# Designing an antibody Fv against a STAS domain-containing protein

The target is a STAS domain-containing protein from Actinomycetota.

Target sequence: MVDFHDEPPFLRCSGDEDRTTQSRRRRALSRALRARGELVVDLSELAWADASLMLDLMMVARRLRQVGHGMVLRGAQPQIARLIELVGLHRLPGVRVEPAPA

Starting Fv, numbered sequentially along each chain: VH: QVQLQQSGPRLVRPSQTLSLTCAISGDSISSGFFFWSWIRQSPSRGLEWLGRTLVVLGIYNDYAVSVKSRITVNPDTSRNQFTLQLNSVTPEDTALYYCARGLQEDGHPTYAFGYWGQGTLVTVSS VL: QSALTQPASVSGSPGQSITISCTGTSSDVGDLGLVSWYQQHPDKAPKVLLYEVNQRPSGVSSRFSGSKSGNTASLTISGLQAEDQADYHCSSLIGIDTLVFGGGTKLTVL

Predicted starting complex, target first:
């Protein structure tokens, strides 16, 4: 599941997110594209993802950067952190990573 | 330098499947994050993006809504090519078909088409 | 109907600057931060001029520049030359993953 909350901009990802769920998350991601500040992406409850979620987050990050806003990746579990590293999401300009709480 | 060479039949009967191939030289379909797309052009609709494939950590395809029920884009890494199949064609599918590779920024795909094949005019007619 | 609207034609004289517009017609197009511009001469494939509003790929003349304001993106060609006579297309992303093109603009150099 992917949910967007405004003020402050916050995107929560939970459960399993892959190509089969891609159409279901589009509304939340479309709202995130119009965020008026730094977007926090909470990955702490995300158990599984494939590259389709990472590509979507990269597109959101690129569009937010065009209007001067950053993206923060928060709380990724080890398997998600490895996927982030493999696709290079953390290397995009304006994206930073916060570790999960111990 | 990347080059895209198109091939396939130029005349297709209504209700049949349109099949085109885009052969890639100078780079690999599976190297880096590049979108590989099919785009067509007609006088009535102008340029129309049909779909794309990305071959990194698996195969990821996206298709335009207008053709989603009829289109398949298939990468073939062993032959370094990708194909378009468009089922159940009608005369409205008559167009100049292009394959294209996206540009990349900071190691990630963009939505700009930097390299184009030569184009294949496909006529759908009885 | 295309989600991006371009003027059907524009014209200019050599040495002048001209601007071609590309306007989003639905809320799904957003602010056009991912707009690209293509030049197409007769019987040739399109050639990318700009991507992400104002980014110019290597080998593209600095006479081509881009901007946006609100839901309108603009391609500006300065120092107009005879070889600039061509069709010009914009494209942008709808939503998160779908691309559209504008209807195209025919530039005539007088």
């Amino acid at each position: 599941m992917v949910d967007f909350h405004d003020e402050p901009p916050f995107l929560r990802c939970s459960g399993d997110e892959d190509r089969t769920t891609q159409s279901r998350r589009r509304r939340a991601l479309s709202r995130a594209l119009r965020a008026r500040g730094e977007l926090v992406v909470d990955l702490s409850e995300l158990a599984w993802a494939d590259a389709s979620l990472m590509l979507d987050l990269m597109m959101v990050a690129r569009r937010l950067r065009q209007v001067g806003h950053g993206m923060v990746l928060r709380g990724a579990q080890p398997q998600i952190a490895r996927l982030i590293e493999l696709v290079g999401l953390h290397r995009l300009p304006g994206v930073r990573v916060e570790p999960a709480p111990a | 330098q990347v080059q895209l060479q198109q091939s396939g039949p130029r005349l297709v009967r209504p209700s049949q499947t349109l099949s085109l191939t885009c052969a890639i030289s100078g780079d690999s379909i599976s190297s880096g994050f590049f979108f590989w797309s099919w785009i067509r052009q007609s006088p009535s609709r102008g340029l129309e993006w049909l779909g794309r494939t990305l071959v990194v950590l698996g195969i990821y395809n996206d298709y335009a809504v207008s053709v989603k029920s009829r289109i398949t884009v298939n990468p073939d890494t062993s032959r370094n090519q990708f194909t378009l199949q468009l089922n159940s064609v009608t005369p409205e599918d008559t167009a100049l078909y292009y394959c294209a590779r996206g540009l990349q920024e900071d190691g990630h795909p963009t939505y700009a088409f930097g390299y184009w094949g030569q184009g294949t005019l496909v006529t759908v007619s009885s | 109907q295309s989600a991006l609207t371009q003027p059907a034609s524009v014209s200019g004289s050599p040495g002048q600057s001209i601007t071609i517009s590309c306007t989003g017609t639905s809320s799904d197009v957003g602010d056009l931060g991912l707009v690209s511009w293509y030049q197409q001469h007769p019987d040739k494939a399109p050639k990318v001029l700009l991507y992400e509003v104002n980014q110019r790929p290597s080998g593209v003349s600095s006479r081509f520049s881009g901007s946006k304001s609100g839901n309108t993106a603009s391609l500006t060609i300065s120092g107009l030359q005879a070889e600039d006579q061509a069709d010009y297309h914009c494209s942008s992303l709808i939503g998160i993953d779908t691309l559209v093109f504008g209807g195209g603009t025919k530039l005539t150099v007088l």

All structures and outcomes here are computed predictions, not laboratory measurements.

## 1. Swaps in CDR-H2, H3 and L3

The variant combines heavy-chain Leu57→Trp/Glu105→Trp/Pro109→Phe with light-chain Ile96→Glu. In the parent sequence, the best design so far, Leu57 touches target Leu86, Glu105 forms a salt bridge with target Arg62, Pro109 grazes target Leu55 and Arg62, and Ile96 rests against target Arg26, Leu29 and Met59.

If these swaps are introduced, the predicted verdict for binding is a large impairment. No reliable binding mode emerges; added bulk, the removed salt bridge or a charge beside hydrophobic residues could each contribute.

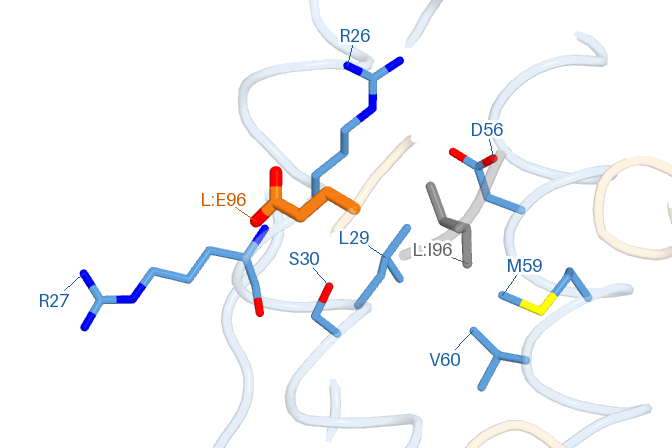
Light-chain Ile96→Glu overlaid on the parent pose near target Arg26, Leu29 and Met59, with the old side chain gray, the new one orange and target residues blue. The close-ups each come from a single predicted structure, whose polar contacts are dashed; only those that persist from model to model count as bonds in the text.

## 2. Swaps in CDR-H3 and L1

Heavy-chain His108→Asp/Thr110→Val/Tyr111→Asp accompanies light-chain Gly33→Met. His108 lies against target Met58, Gly88 and Leu92 and hydrogen-bonds to the target backbone at Val87 and Gly88. Tyr111 covers target Met59, while Thr110 and Gly33 skim target Arg62 and Gln66, respectively.

The combination is predicted to impair binding. Its placement is uncertain, perhaps because aspartates are costly to bury against methionine and leucine.

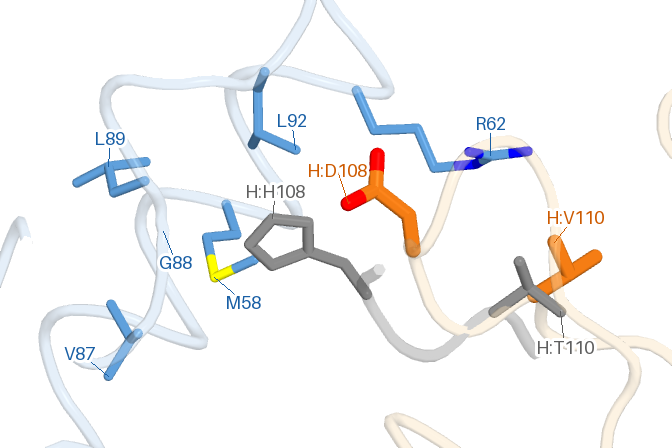
Heavy-chain His108→Asp/Thr110→Val beside target Met58, Arg62 and Leu92.

## 3. Swaps in CDR-H3 and L1

Heavy-chain His108→Asp/Tyr111→Asp/Gly114→Ala joins light-chain Asp31→Glu. The rings contacting target Met58 and Met59 are again replaced. Gly114 has no lasting contact, and Asp31 only brushes target Arg63 and Val67.

This variant is expected to bind much less strongly. Its contacts cannot be assigned, though the recurring aspartate pair suggests that this hydrophobic surface tolerates charge poorly.

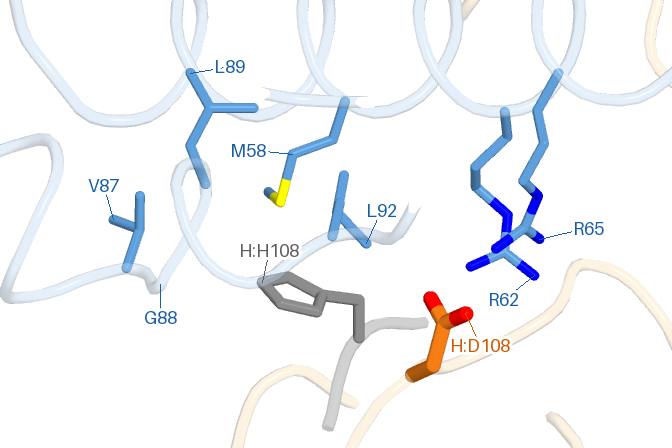
Heavy-chain His108→Asp overlaid on the parent pose near target Met58, Gly88 and Leu92.

## 4. Swaps in CDR-H2, H3 and L3

The swaps are heavy-chain Tyr60→His/Asp106→Gly/Tyr111→Arg and light-chain Ile96→Pro. Tyr60 meets target Asp50 and Ala51, Asp106 meets target Pro93, and both Tyr111 and Ile96 reach target Met59.

With these introduced, the expected verdict is severely impaired binding. The Fv finds no dependable position. Arginine may be unwelcome near the target's own arginines, and proline may distort CDR-L3.

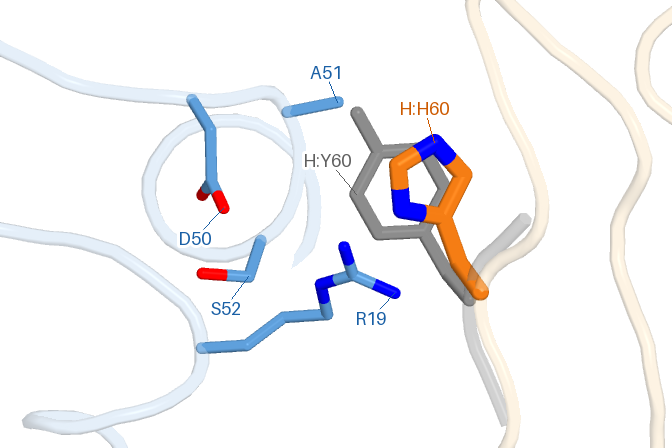
Heavy-chain Tyr60→His overlaid on the parent pose near target Arg19, Asp50 and Ala51.

## 5. Swaps in CDR-H2, L1 and L3

Heavy-chain Leu54→Gln comes with light-chain Gly33→His/Leu34→Asp/Leu93→Phe. Leu54 contacts target Leu55, Gly33 grazes target Gln66, and Leu34 and Leu93 share target Met59, with Leu34 also touching target Arg63.

These swaps are predicted to impair binding. The geometry is unresolved, but making nonpolar contact residues polar plausibly costs hydrophobic packing.

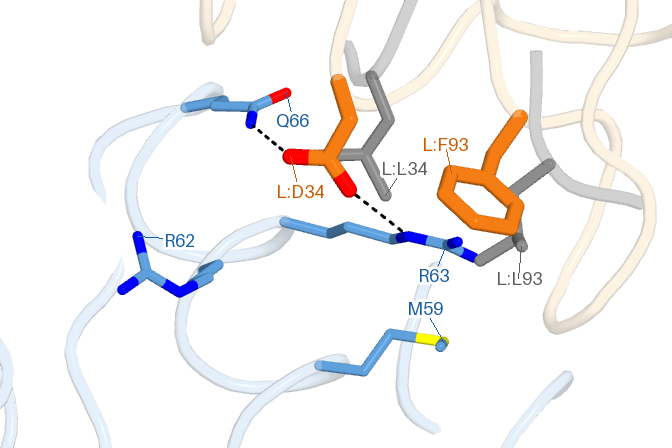
Light-chain Leu34→Asp/Leu93→Phe beside target Met59, Arg62, Arg63 and Gln66.

## 6. Swaps in CDR-H1, H3 and L3

Heavy-chain Phe33→Tyr/Asp106→Val/His108→Tyr is paired with light-chain Ile96→Arg. The original heavy-chain residues touch the target stretch from Val87 to Pro93, and Ile96 leans on target Arg26, Leu29 and Met59.

The variant is predicted to bind far less strongly. No trustworthy arrangement is found; repulsion between the new arginine and target Arg26 is one possible cause.

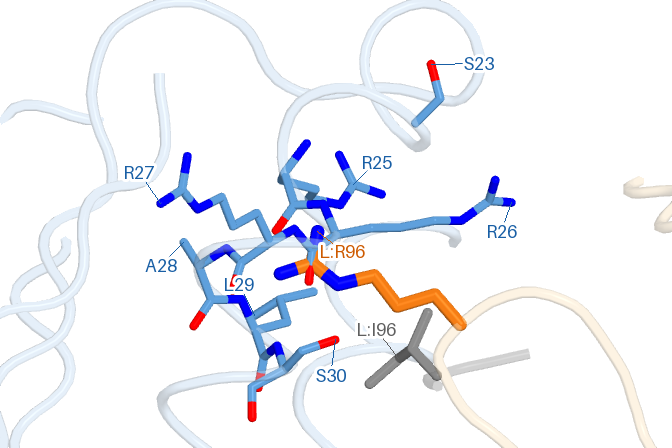
Light-chain Ile96→Arg overlaid on the parent pose near target Arg26, Leu29 and Ser30.

## 7. Swaps in CDR-H2, H3 and L1

This variant carries heavy-chain Tyr60→Phe/His108→Ile/Thr110→Val and light-chain Gly30→Glu. Tyr60 sits on target Asp50 and Ala51, and His108 among target Met58, Gly88 and Leu92. Thr110 and Gly30 lightly touch target Arg62 and Arg63, respectively.

If these swaps are made, the predicted verdict for binding is essentially no change, and the parent sequence stays. Phe60 contacts target Arg19 and Asp50 through Ser52, while Ile108 contacts target Met58, Met59, Arg62 and Leu92. Val110 and Glu30 offer little contact, and light-chain Leu93 and Ile96 leave target Met59. Nonpolar packing at position 108 may make up for histidine's hydrogen bonds.

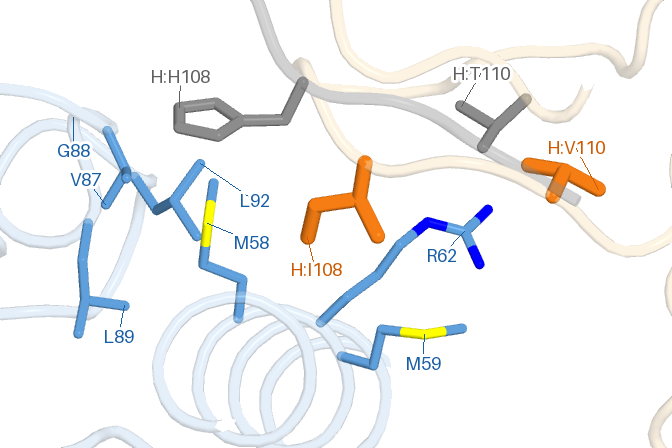
Heavy-chain His108→Ile/Thr110→Val beside target Met58, Met59, Arg62 and Leu92.

## 8. A swap in CDR-L3

Light-chain Gly95→Asp replaces a residue whose backbone hydrogen-bonds to target Arg63.

The swap is predicted to improve binding greatly, and the variant becomes the parent sequence. Asp95 hydrogen-bonds to target Ser30 and forms a salt bridge with target Arg34. Elsewhere, heavy-chain Tyr60 reaches target Leu55, light-chain Leu34 reaches target Arg62, and light-chain Asp31 gains a backbone hydrogen bond to target Arg63. The carboxylate likely complements this arginine-rich surface and helps the surrounding loops settle.

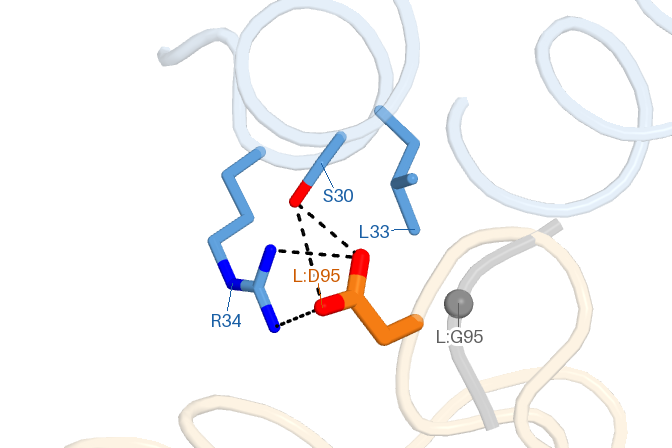
Light-chain Gly95→Asp beside target Ser30, Leu33 and Arg34.

## 9. Swaps in CDR-H2, L1 and L3

Heavy-chain Tyr60→Phe accompanies light-chain Leu32→Asp/Gly33→Asp/Ile94→Pro. Tyr60 now rests on target Ser52 and Leu55, Leu32 and Gly33 skim the area around target Arg63, and Ile94 makes a backbone hydrogen bond to target Arg34.

This variant is expected to bind much less strongly. The Fv shifts: Phe60 moves to target Arg19, Asp50 and Ala51, and the new light-chain residues make only glancing contacts. Heavy-chain Leu54, Ile59 and Glu105 lose their interactions with target Leu55, Arg19 and Arg62, respectively. That rearrangement may explain the loss, but no swap is isolated.

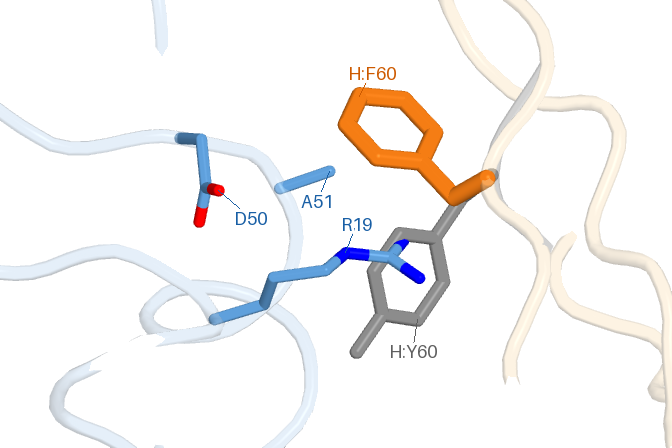
Heavy-chain Tyr60→Phe near target Arg19, Asp50 and Ala51, with the parent overlaid on the new pose.

## 10. A swap in CDR-L3

Light-chain Leu93→Val shortens a side chain that touches target Met59.

If it is introduced, the computed verdict for binding is impairment. Val93 keeps no stable target contact, suggesting that this position needs reach as well as hydrophobicity.

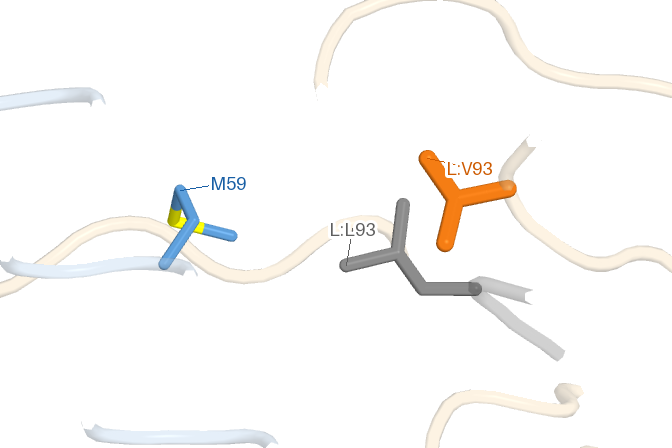
Light-chain Leu93→Val beside target Met59.

## 11. A swap in CDR-H1

Heavy-chain Ser31→Ala removes a hydroxyl from a residue with no persistent target contact.

The swap is expected to impair binding. Ala31 also stays clear of the target. Light-chain Ile94 and Asp95 lose their bonds to target Arg34, and Asp95 gains a backbone hydrogen bond to target Arg63. Local contacts do not explain the result.

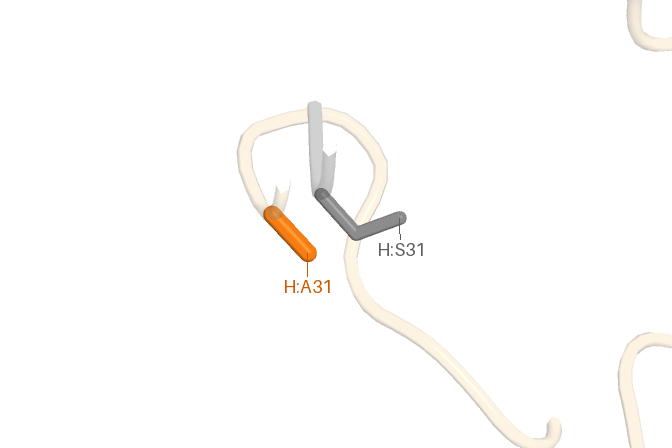
Heavy-chain Ser31→Ala, with no target residue near enough to show.

## 12. Swaps in CDR-H1, L1 and L3

Heavy-chain Phe33→Glu joins light-chain Asp31→Trp/Leu34→Asp/Leu93→Val. Phe33 touches target Val87, and Asp31's backbone bonds to target Arg63. Leu34 lies along target Arg62, Arg63 and Gln66, and Leu93 meets target Met59.

The variant is predicted to bind far less strongly. Its position on the target is unclear. Val93 is already unfavorable alone, and charging other hydrophobic contact residues may add to the cost.

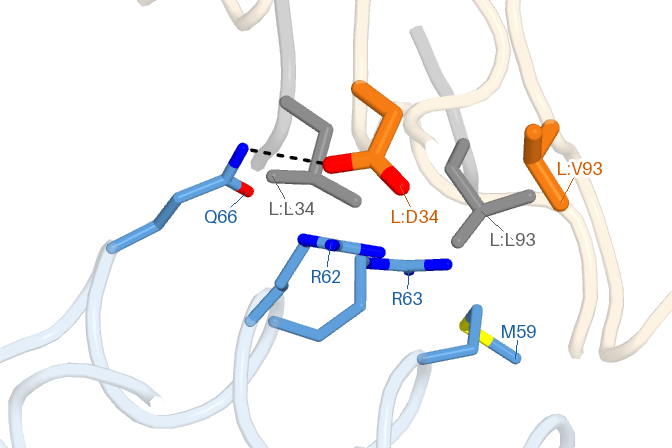
Light-chain Leu34→Asp/Leu93→Val beside target Met59, Arg62, Arg63 and Gln66.

## 13. A swap in CDR-L1

Light-chain Gly33→Tyr puts a large ring where glycine just brushes target Arg63 and Gln66.

If this swap is made, the predicted verdict for binding is a large impairment. Tyr33 presses against target Arg63, but light-chain Asp31 loses its hydrogen bond to that arginine, and light-chain Asp95 loses its salt bridge with target Arg34. The added contact seems to displace more useful ones.

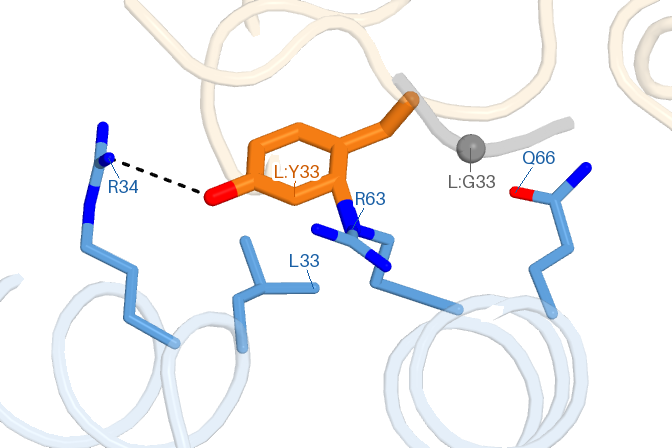
Light-chain Gly33→Tyr with target Leu33, Arg34, Arg63 and Gln66.

## 14. A swap in CDR-H2

Heavy-chain Tyr60→Trp enlarges the ring lying against target Ser52 and Leu55.

This is predicted to impair binding severely. Trp60 instead contacts target Arg19, Asp50 and Ala51, and neighboring heavy-chain Ile59 loses its backbone hydrogen bond to target Arg19. The indole may be too broad to sit where tyrosine does.

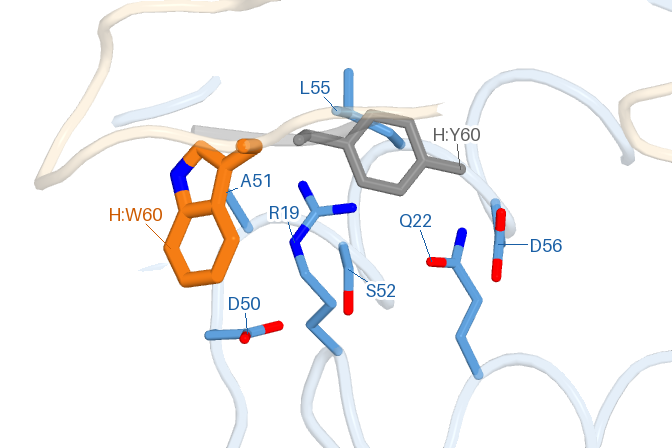
Heavy-chain Tyr60→Trp beside target Arg19, Asp50, Ala51, Ser52 and Leu55.

## 15. Swaps in CDR-H1, H3 and L1

Heavy-chain Phe35→Tyr/Glu105→Asp/His108→Phe comes with light-chain Asp31→Glu. Phe35 has no regular contact, and Glu105 pairs with target Arg62. His108 sits by target Met58 and Leu92 while bonding to the target backbone, and Asp31's backbone bonds to target Arg63.

The variant is predicted to bind more strongly, and all four swaps enter the parent sequence. Phe108 nestles among target Met58, Gly88, Leu89 and Leu92. Both it and Asp105 make backbone hydrogen bonds to target Arg62, while the salt bridge from position 105 disappears. Tyr35 and Glu31 touch the target only lightly, and heavy-chain Phe33 gains target Leu55. A better-filled hydrophobic patch is a plausible reason, although the credit belongs to the set.

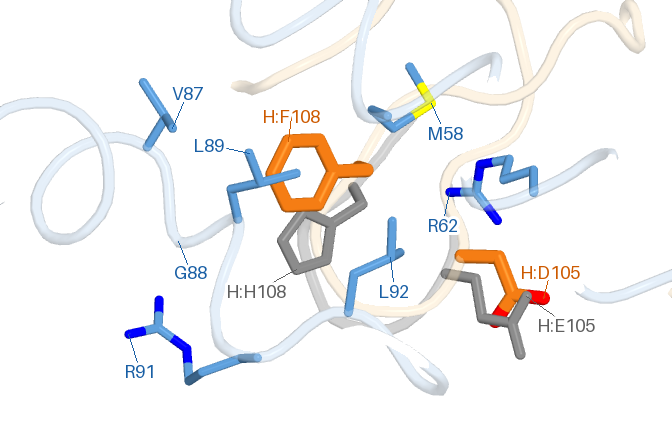
Heavy-chain Glu105→Asp/His108→Phe beside target Met58, Arg62, Leu89 and Leu92.

## 16. A swap in CDR-L1

Light-chain Gly33→Pro constrains the backbone where glycine grazes target Arg63 and Gln66.

With proline introduced, the expected verdict for binding is a large impairment. Pro33 contacts target Arg63, and some interactions appear elsewhere, including a salt bridge from heavy-chain Asp105 to target Arg62. However, heavy-chain Asp105 and Phe108 lose their backbone bonds to that arginine, and heavy-chain Tyr60 loses a hydrogen bond to target Ala51. Together with the tyrosine result, this suggests that the loop needs glycine's small size or flexibility.

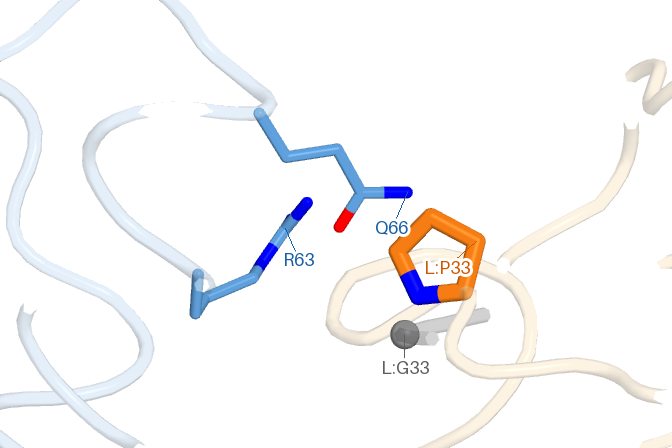
Light-chain Gly33→Pro beside target Arg63 and Gln66.

## 17. Swaps in CDR-H2, L1 and L3

Heavy-chain Leu54→Glu/Tyr60→Arg accompanies light-chain Leu34→Val/Thr98→Val. Leu54 and Tyr60 share target Leu55, with Tyr60 also covering target Asp50 through Ser52. Leu34 meets target Arg62, Arg63 and Gln66, and Thr98 skims target Arg26.

These swaps are expected to impair binding. The Fv docks differently, with Glu54 on target Ala51, Val98 on target Arg19, and only faint contacts from Arg60 and Val34. Lost packing around target Leu55 may contribute.

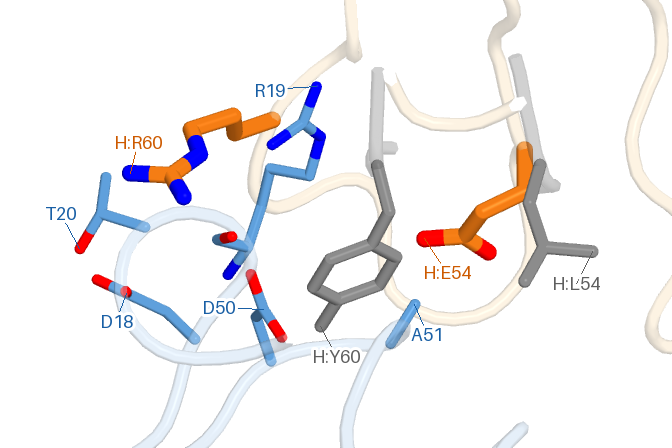
Heavy-chain Leu54→Glu/Tyr60→Arg near target Arg19, Asp50 and Ala51, with the parent overlaid on the new pose.

## The resulting design

The best design carries heavy-chain Phe35→Tyr/Glu105→Asp/His108→Phe and light-chain Asp31→Glu/Gly95→Asp, from variants 8 and 15. It is predicted to bind far better than the starting Fv, through a confidently modelled interface.

Final sequence: VH: QVQLQQSGPRLVRPSQTLSLTCAISGDSISSGFFYWSWIRQSPSRGLEWLGRTLVVLGIYNDYAVSVKSRITVNPDTSRNQFTLQLNSVTPEDTALYYCARGLQDDGFPTYAFGYWGQGTLVTVSS VL: QSALTQPASVSGSPGQSITISCTGTSSDVGELGLVSWYQQHPDKAPKVLLYEVNQRPSGVSSRFSGSKSGNTASLTISGLQAEDQADYHCSSLIDIDTLVFGGGTKLTVL

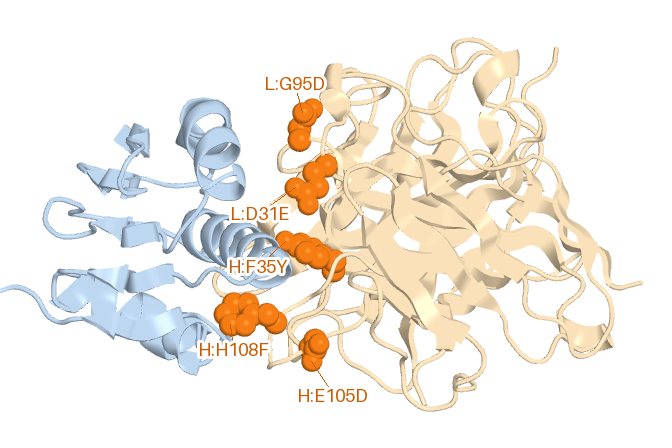
The final complex, with the target pale blue, the binder pale orange and side chains changed from the start as orange spheres.

## What this target wants from a binder

The predictions favor hydrophobic cover for target Leu55, Met58 and Met59. Heavy-chain Phe33, Leu54 and Tyr60 surround the leucine, heavy-chain Phe108 and Pro109 meet target Met58, and heavy-chain Tyr111 with light-chain Leu93 and Ile96 covers target Met59. A nonpolar ring appears to suit heavy-chain position 108, though it is never tested alone.

Around this core, they favor acidic side chains and backbone hydrogen bonds facing the target's arginines. Light-chain Glu52 and Asp97 pair with target Arg62 and Arg26, respectively, while the heavy-chain backbone engages target Arg19 and Arg62. Light-chain Asp95 is the only gain traced to a single swap. In the final model it makes a backbone bond to target Arg63 instead of bridging to target Arg34, so that salt bridge may not be its whole benefit.

The predictions argue against replacing light-chain Gly33, shortening light-chain Leu93, enlarging heavy-chain Tyr60 to tryptophan or changing heavy-chain Ser31 to alanine. Combinations that put charges at hydrophobic contact positions also fare poorly, so the favored design keeps its core uncharged and its acids at the rim.